The target was a response regulator from Actinomycetota containing a CheY-like receiver domain and an HTH DNA-binding domain.

Target sequence, possibly a single domain: MVKVFLVDDHEVVRRGLIDLLGSDPELDVVGEAGSVSEALTRVPTAQPDVAVLDVRLPDGNGIELCRECCH

Starting antibody Fv, numbered sequentially along each chain: VH: QVQLKQSGPGLVQPSQSLSITCTVSGFSSTDPVAHWVRQSPGKGLEWLGVIGHMDKKHYNTPFTSRLSINKDNSKSQVFFKMNSLQSNDTAIYYCARKSNKPRSGLEYWGQGTLVTVSA VL: DILLTQSPVILSVSPGERVSFSCRASQSIGNSLHWYQQRTNGSPRLLIKYTSILDDGIPSRFSGSGSGTDFTLSINSVESEDIADYYCQQKKSLPLTFGAGTKLELK

Every structure and every effect on binding described here came from computation, not from experiment.

The first variant carried heavy Val33→Phe/Lys98→Ala, in CDR-H1 and CDR-H3. The starting design, which served as the reference, could not be placed reliably on the target, so its contacts were unknown. The pair was predicted to be harmless but no improvement, and was not kept. Heavy Phe33 lay against the target's helical Ser23, while heavy Ala98 found no lasting partner.

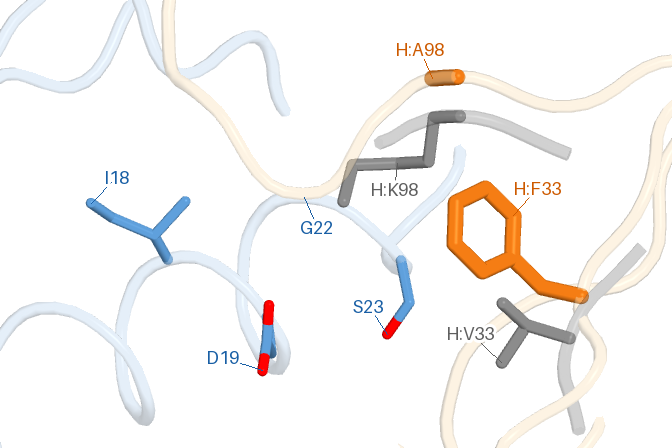
Heavy Val33→Phe/Lys98→Ala, with old side chains in gray, new ones in orange, and target Ile18, Asp19, Gly22 and Ser23 in blue. Here and below, any dashes link polar atoms that lie close in one sampled model; a bond that most other predictions lack is treated as absent in the text.

Light Leu94→Phe enlarged a CDR-L3 residue whose partners were likewise unknown. Predicted affinity decreased. The variant had no dependable binding mode either, so no contact could explain the loss.

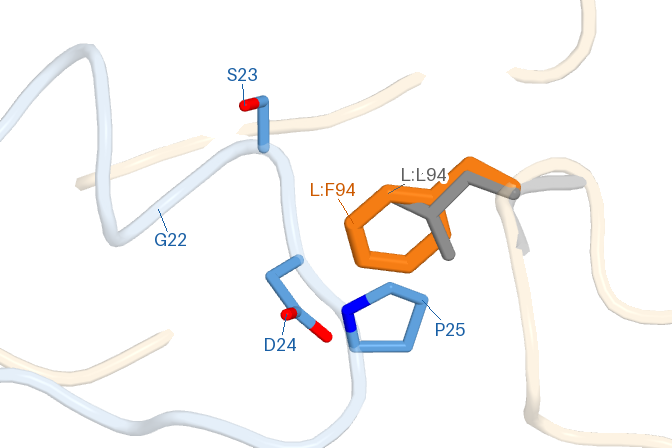
Light Leu94→Phe near target Gly22 to Pro25, with the old binder overlaid on the new pose.

Heavy His53→Leu/Lys98→Thr/Asn100→Arg altered CDR-H2 and CDR-H3 of the same unplaced reference. Predicted affinity stayed about level, and the reference stood. Heavy Leu53 touched target Leu20 and Ser23, heavy Arg100 formed a salt bridge with target Asp19, and heavy Thr98 made no stable contact. Plausible contacts alone did not ensure a gain.

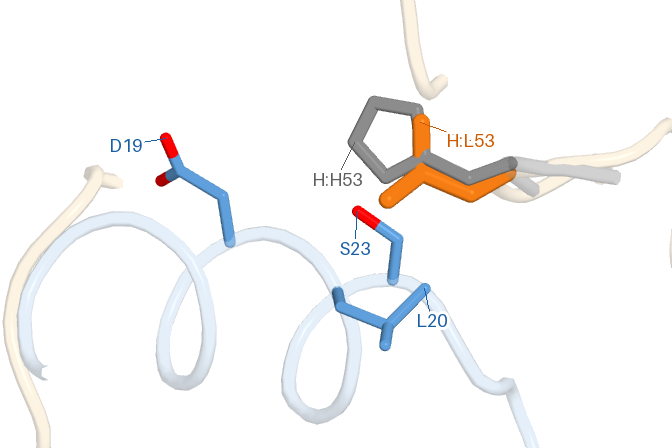
Heavy His53→Leu beside target Asp19, Leu20 and Ser23.

Next came heavy Arg97→Phe/light Leu94→Phe, an aromatic ring in each CDR3, again with no earlier contacts to consult. The combination was expected to hurt binding. Its placement remained uncertain, leaving no structural explanation.

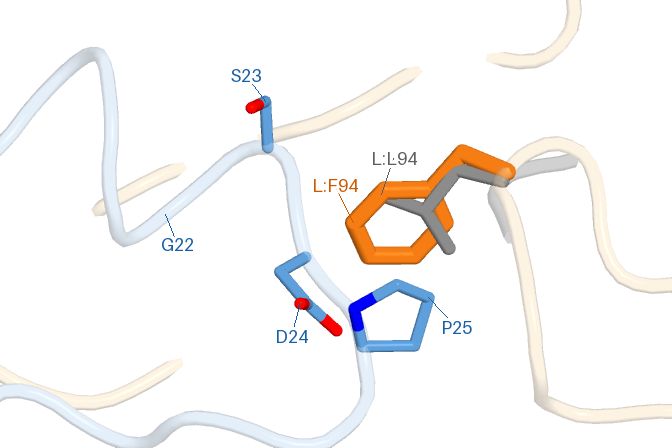
Light Leu94→Phe near target Gly22 to Pro25, with the old binder superposed on the new pose.

Heavy Arg103→Lys exchanged one positive side chain for another at a CDR-H3 position with no assigned partner. The change was predicted to be tolerated, without benefit, and was dropped. The antibody still had no well-defined position on the target.

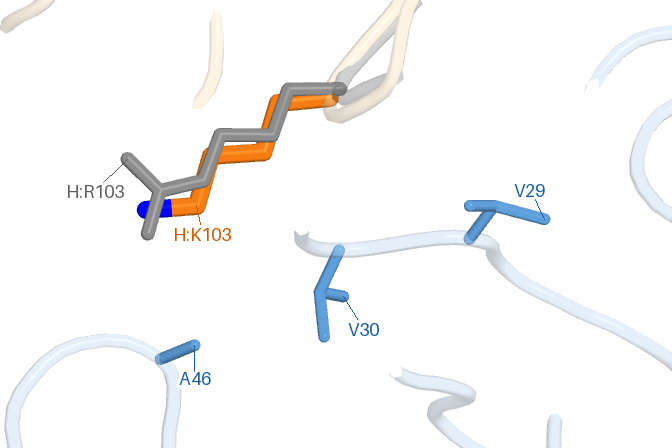
Heavy Arg103→Lys near target Val29, Val30 and Ala46.

Light Lys91→Gln removed a charge from CDR-L3, whose contacts were also undefined. Predicted affinity increased, and this variant became the reference. The complex now had a credible arrangement, in which light Gln91 rested against target Met1 and hydrogen-bonded to target Asp28. A shorter, neutral amide probably fitted better than lysine beside the target's amino terminus, even with an acid nearby.

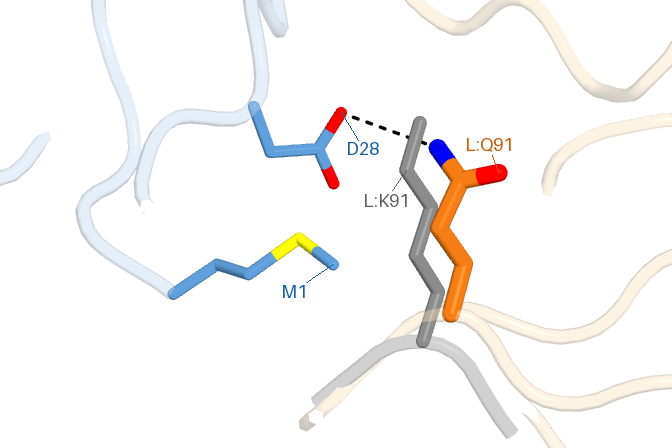
Light Lys91→Gln with target Met1 and Asp28.

The following variant combined heavy Asp31→Tyr/His53→Leu/Arg103→Met. Heavy Asp31 had lacked a steady partner, while heavy His53 had touched target Asp19, Leu20 and Ser23, with hydrogen bonds to Asp19 and Ser23. Heavy Arg103 had bonded to the backbone of target Val29 and Val30 and leaned on the latter.

The set was predicted to be advantageous and was carried forward. Heavy Tyr31 covered target Asp19, Leu20 and Ser23, and heavy Leu53 met target Leu20, Ser23 and Asp24, bonding to Ser23 through the backbone. Heavy Met103 kept the backbone pairing with target Val29 and the contact with Val30. Heavy Ser29 gained a hydrogen bond to target Asp19 as heavy Arg97 lost its salt bridge there. Better coverage of the helix may have outweighed the lost polar contacts, though no single change could be credited.

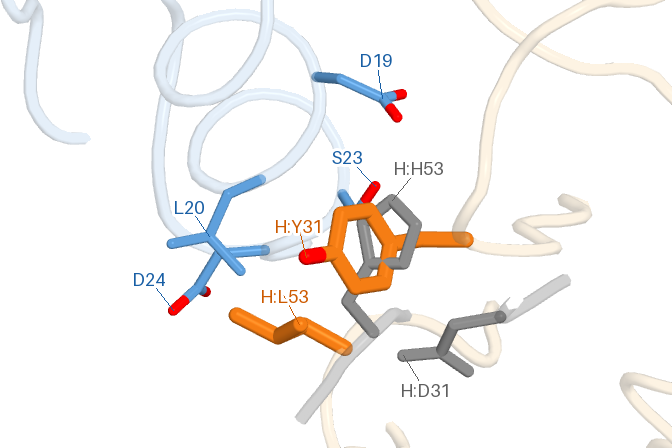
Heavy Asp31→Tyr/His53→Leu with target Asp19, Leu20, Ser23 and Asp24.

In heavy Lys56→Asp/Asn100→Gln, the lysine had contacted target Pro25 and formed salt bridges with target Asp24 and Glu26, whereas the asparagine had only grazed target Ile18 and Asp19. The pair was expected to reduce affinity. The antibody shifted: heavy Asp56 hydrogen-bonded to target Ser23, heavy Gln100 engaged target Arg15 and Asp19, and heavy Tyr31 left target Asp19 and Leu20. Reversing a charge that had complemented an acidic loop was a likely cost.

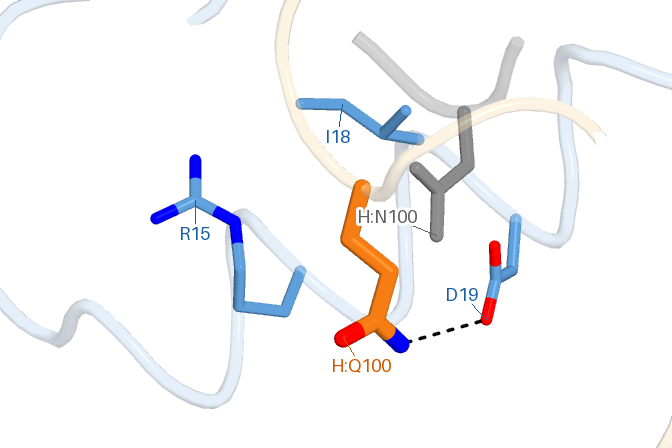
Heavy Asn100→Gln near target Arg15, Ile18 and Asp19.

Heavy His58→Phe/light Lys92→Arg followed. The histidine had lain against target Pro25 and Glu26, hydrogen-bonding to the latter, and the lysine had paired its backbone with that of target Met1. These changes were predicted to be helpful and entered the reference. Heavy Phe58 kept both neighbours without the hydrogen bond. Light Arg92 retained the backbone pairing, bonded further to the target Met1 backbone and formed a salt bridge with target Asp49. Arginine's reach and broad charged tip may have contributed, although it was not tested alone.

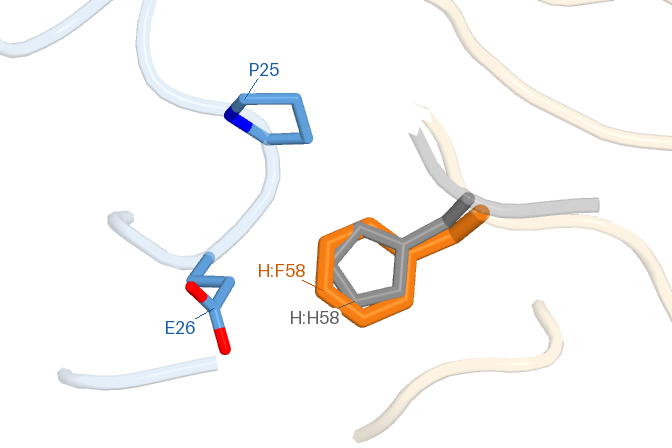
Heavy His58→Phe beside target Pro25 and Glu26.

Another variant introduced heavy Ser29→His/light Ser32→Tyr/light Arg92→Ile. Heavy Ser29 had hydrogen-bonded to target Asp19, light Ser32 had brushed target Lys3, and light Arg92 had held target Met1 and Asp49. Predicted affinity decreased. In a shifted complex, light Tyr32 gained contacts with target Met1 and Asp28, but heavy His29 and light Ile92 only skimmed the surface, and heavy Tyr31 and Leu53 lost target Ser23. The tyrosine apparently could not repay those losses.

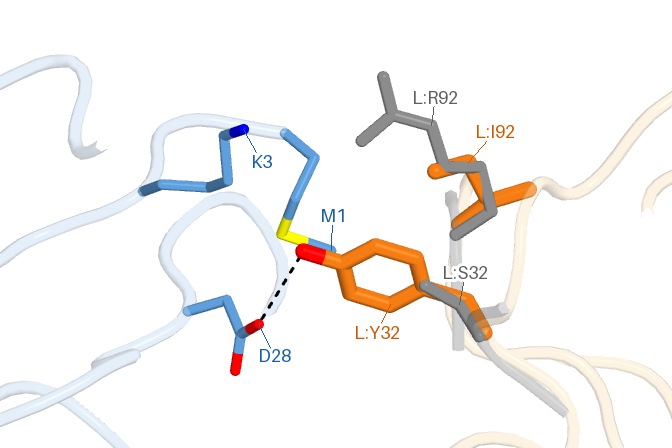
Light Ser32→Tyr/Arg92→Ile near target Met1, Lys3 and Asp28, with the old binder overlaid on the new pose.

Heavy Val33→Ser/heavy Lys101→Gly/light Leu94→Phe replaced residues that had touched target Ser23, Ile18 (faintly) and Met1, respectively. The result was predicted to be harmful. Light Phe94 reached target Pro25 as well as Met1, but heavy Ser33 and Gly101 made only glancing contact, and heavy Pro102 lost target Ile18 and Val30. Looser heavy-chain packing was one possible cause. The phenylalanine was another, since both earlier variants containing it had also fared worse.

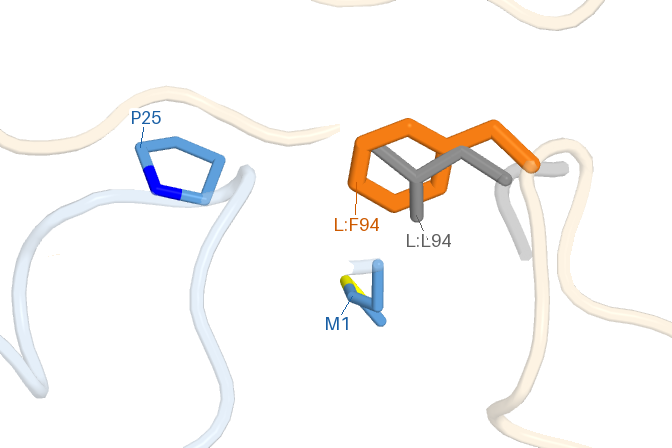
Light Leu94→Phe with target Met1 and Pro25.

Heavy Tyr31→Phe/Phe58→Glu/Met103→Glu changed the residues lying on the target's helix, its Pro25 and Glu26, and its Val29 and Val30, respectively. This was predicted to be severely damaging. Heavy Phe31 lost its hold on the helix, and heavy Glu58 sat close to the like-charged target Glu26, while heavy Glu103 preserved methionine's contacts. Repulsion from the acidic loop, compounded by lost packing, seemed the likeliest explanation.

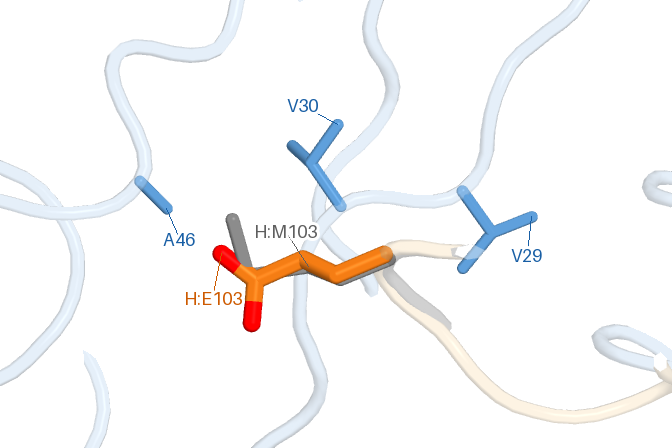
Heavy Met103→Glu near target Val29, Val30 and Ala46, with the old binder superposed on the new pose.

Light Asn31→Tyr replaced a CDR-L1 residue that had hydrogen-bonded to target Lys3 and the backbone of target Thr45 while touching target Gln47. The change was expected to reduce affinity. Tyrosine kept only the Gln47 contact, and light Arg92 came close to the similarly charged target Lys3. This site seemed to need a compact hydrogen-bonding group more than extra surface.

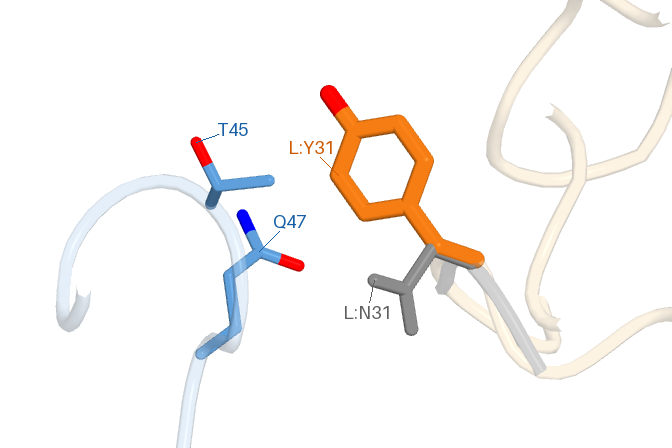
Light Asn31→Tyr near target Thr45 and Gln47, with the old binder overlaid on the new pose.

Heavy Pro32→Leu/Pro102→Val replaced two prolines. The first had no regular partner, and the second had nestled against target Ile18 and Val29 through Glu32. The pair was expected to enhance affinity, and the variant became the reference. Heavy Leu32 still made no steady contact, and heavy Val102 kept all its predecessor's neighbours except target Val30. Heavy Asn100 settled onto target Asp19, and light Gln91 replaced light Tyr50 in packing against target Asp28. These small differences did not clearly explain the gain, though removing proline's backbone constraint may have let the loops adjust.

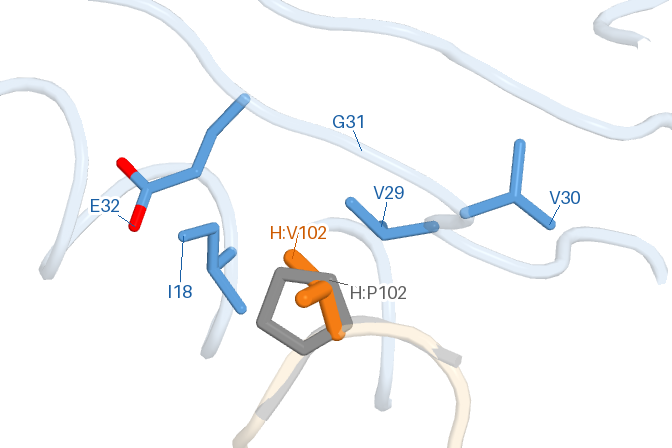
Heavy Pro102→Val with target Ile18 and Val29 to Glu32.

In heavy Tyr31→Phe/light Gly30→Phe, the tyrosine had covered target Asp19, Leu20 and Ser23, and the glycine had just reached target Gln47. Predicted affinity decreased. Heavy Phe31 kept the helix contacts, but light Phe30 found no stable partner, and neighbouring light Asn31 lost target Lys3, Thr45 and Gln47. Bulk in place of glycine may have displaced CDR-L1, although a cost from the missing tyrosine hydroxyl could not be excluded.

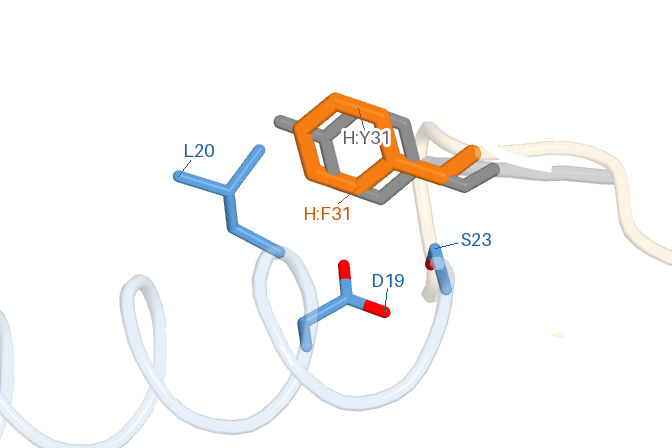
Heavy Tyr31→Phe beside target Asp19, Leu20 and Ser23.

Heavy Val50→Phe/Lys98→Phe altered a valine resting on target Pro25 and a lysine salt-bridged to target Asp28. The pair was expected to hurt binding greatly, and the antibody could no longer be placed with confidence. Alanine and threonine at heavy position 98 had been tolerated in combinations on the starting design, so crowding by the two rings may have mattered as well as the lost charge.

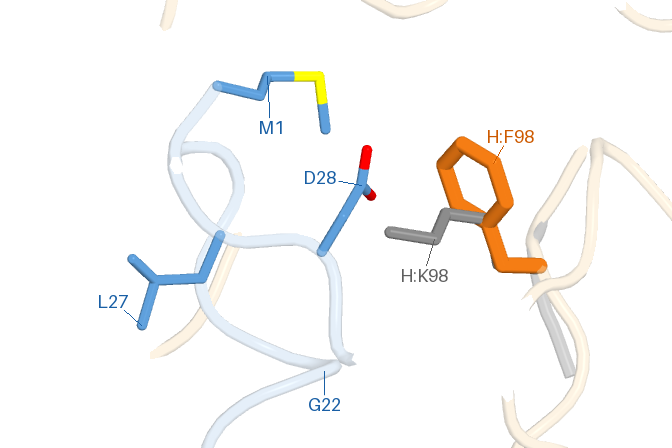
Heavy Lys98→Phe near target Met1, Gly22, Leu27 and Asp28, with the variant overlaid on the reference's pose.

The best design overall carried heavy Asp31→Tyr/Pro32→Leu/His53→Leu/His58→Phe/Pro102→Val/Arg103→Met and light Lys91→Gln/Lys92→Arg. Its predicted affinity was far above that of the start, and its interface was modelled with moderate confidence.

Final sequence: VH: QVQLKQSGPGLVQPSQSLSITCTVSGFSSTYLVAHWVRQSPGKGLEWLGVIGLMDKKFYNTPFTSRLSINKDNSKSQVFFKMNSLQSNDTAIYYCARKSNKVMSGLEYWGQGTLVTVSA VL: DILLTQSPVILSVSPGERVSFSCRASQSIGNSLHWYQQRTNGSPRLLIKYTSILDDGIPSRFSGSGSGTDFTLSINSVESEDIADYYCQQQRSLPLTFGAGTKLELK

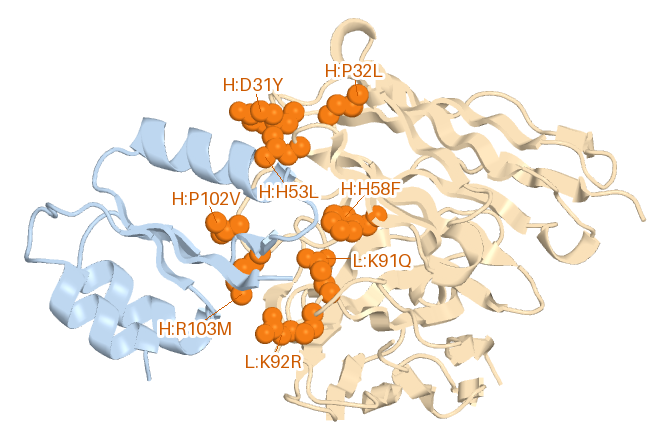
The final complex, with the target in pale blue, the binder in pale orange and side chains that differ from the start as orange spheres.

The predictions favored aromatic and aliphatic side chains, heavy Tyr31, Val33 and Leu53, on the target helix from Asp19 to Ser23, with small, polar heavy Ser29 bonding to target Asp19. The target's acidic loop from Asp24 to Glu26 suited positive heavy Lys56, with nonpolar heavy Val50 and Phe58 against target Pro25. Heavy Val102 and Met103 supplied hydrophobic packing and backbone pairing around target Val29. Heavy Lys98 and light Arg92 matched target Asp28 and Asp49, respectively, and light Leu94 covered target Met1. Single changes gave the clearest support to two neutral amides, light Gln91 beside target Met1 and Asp28, and light Asn31 beside target Lys3 and Thr45.

The predictions disfavored aromatic rings at light positions 31 and 94. On the less direct evidence of combined changes, they also argued against acids at heavy 56 and 58, loss of the arginine at light 92, and bulky rings at light 30 or at heavy 50 and 98.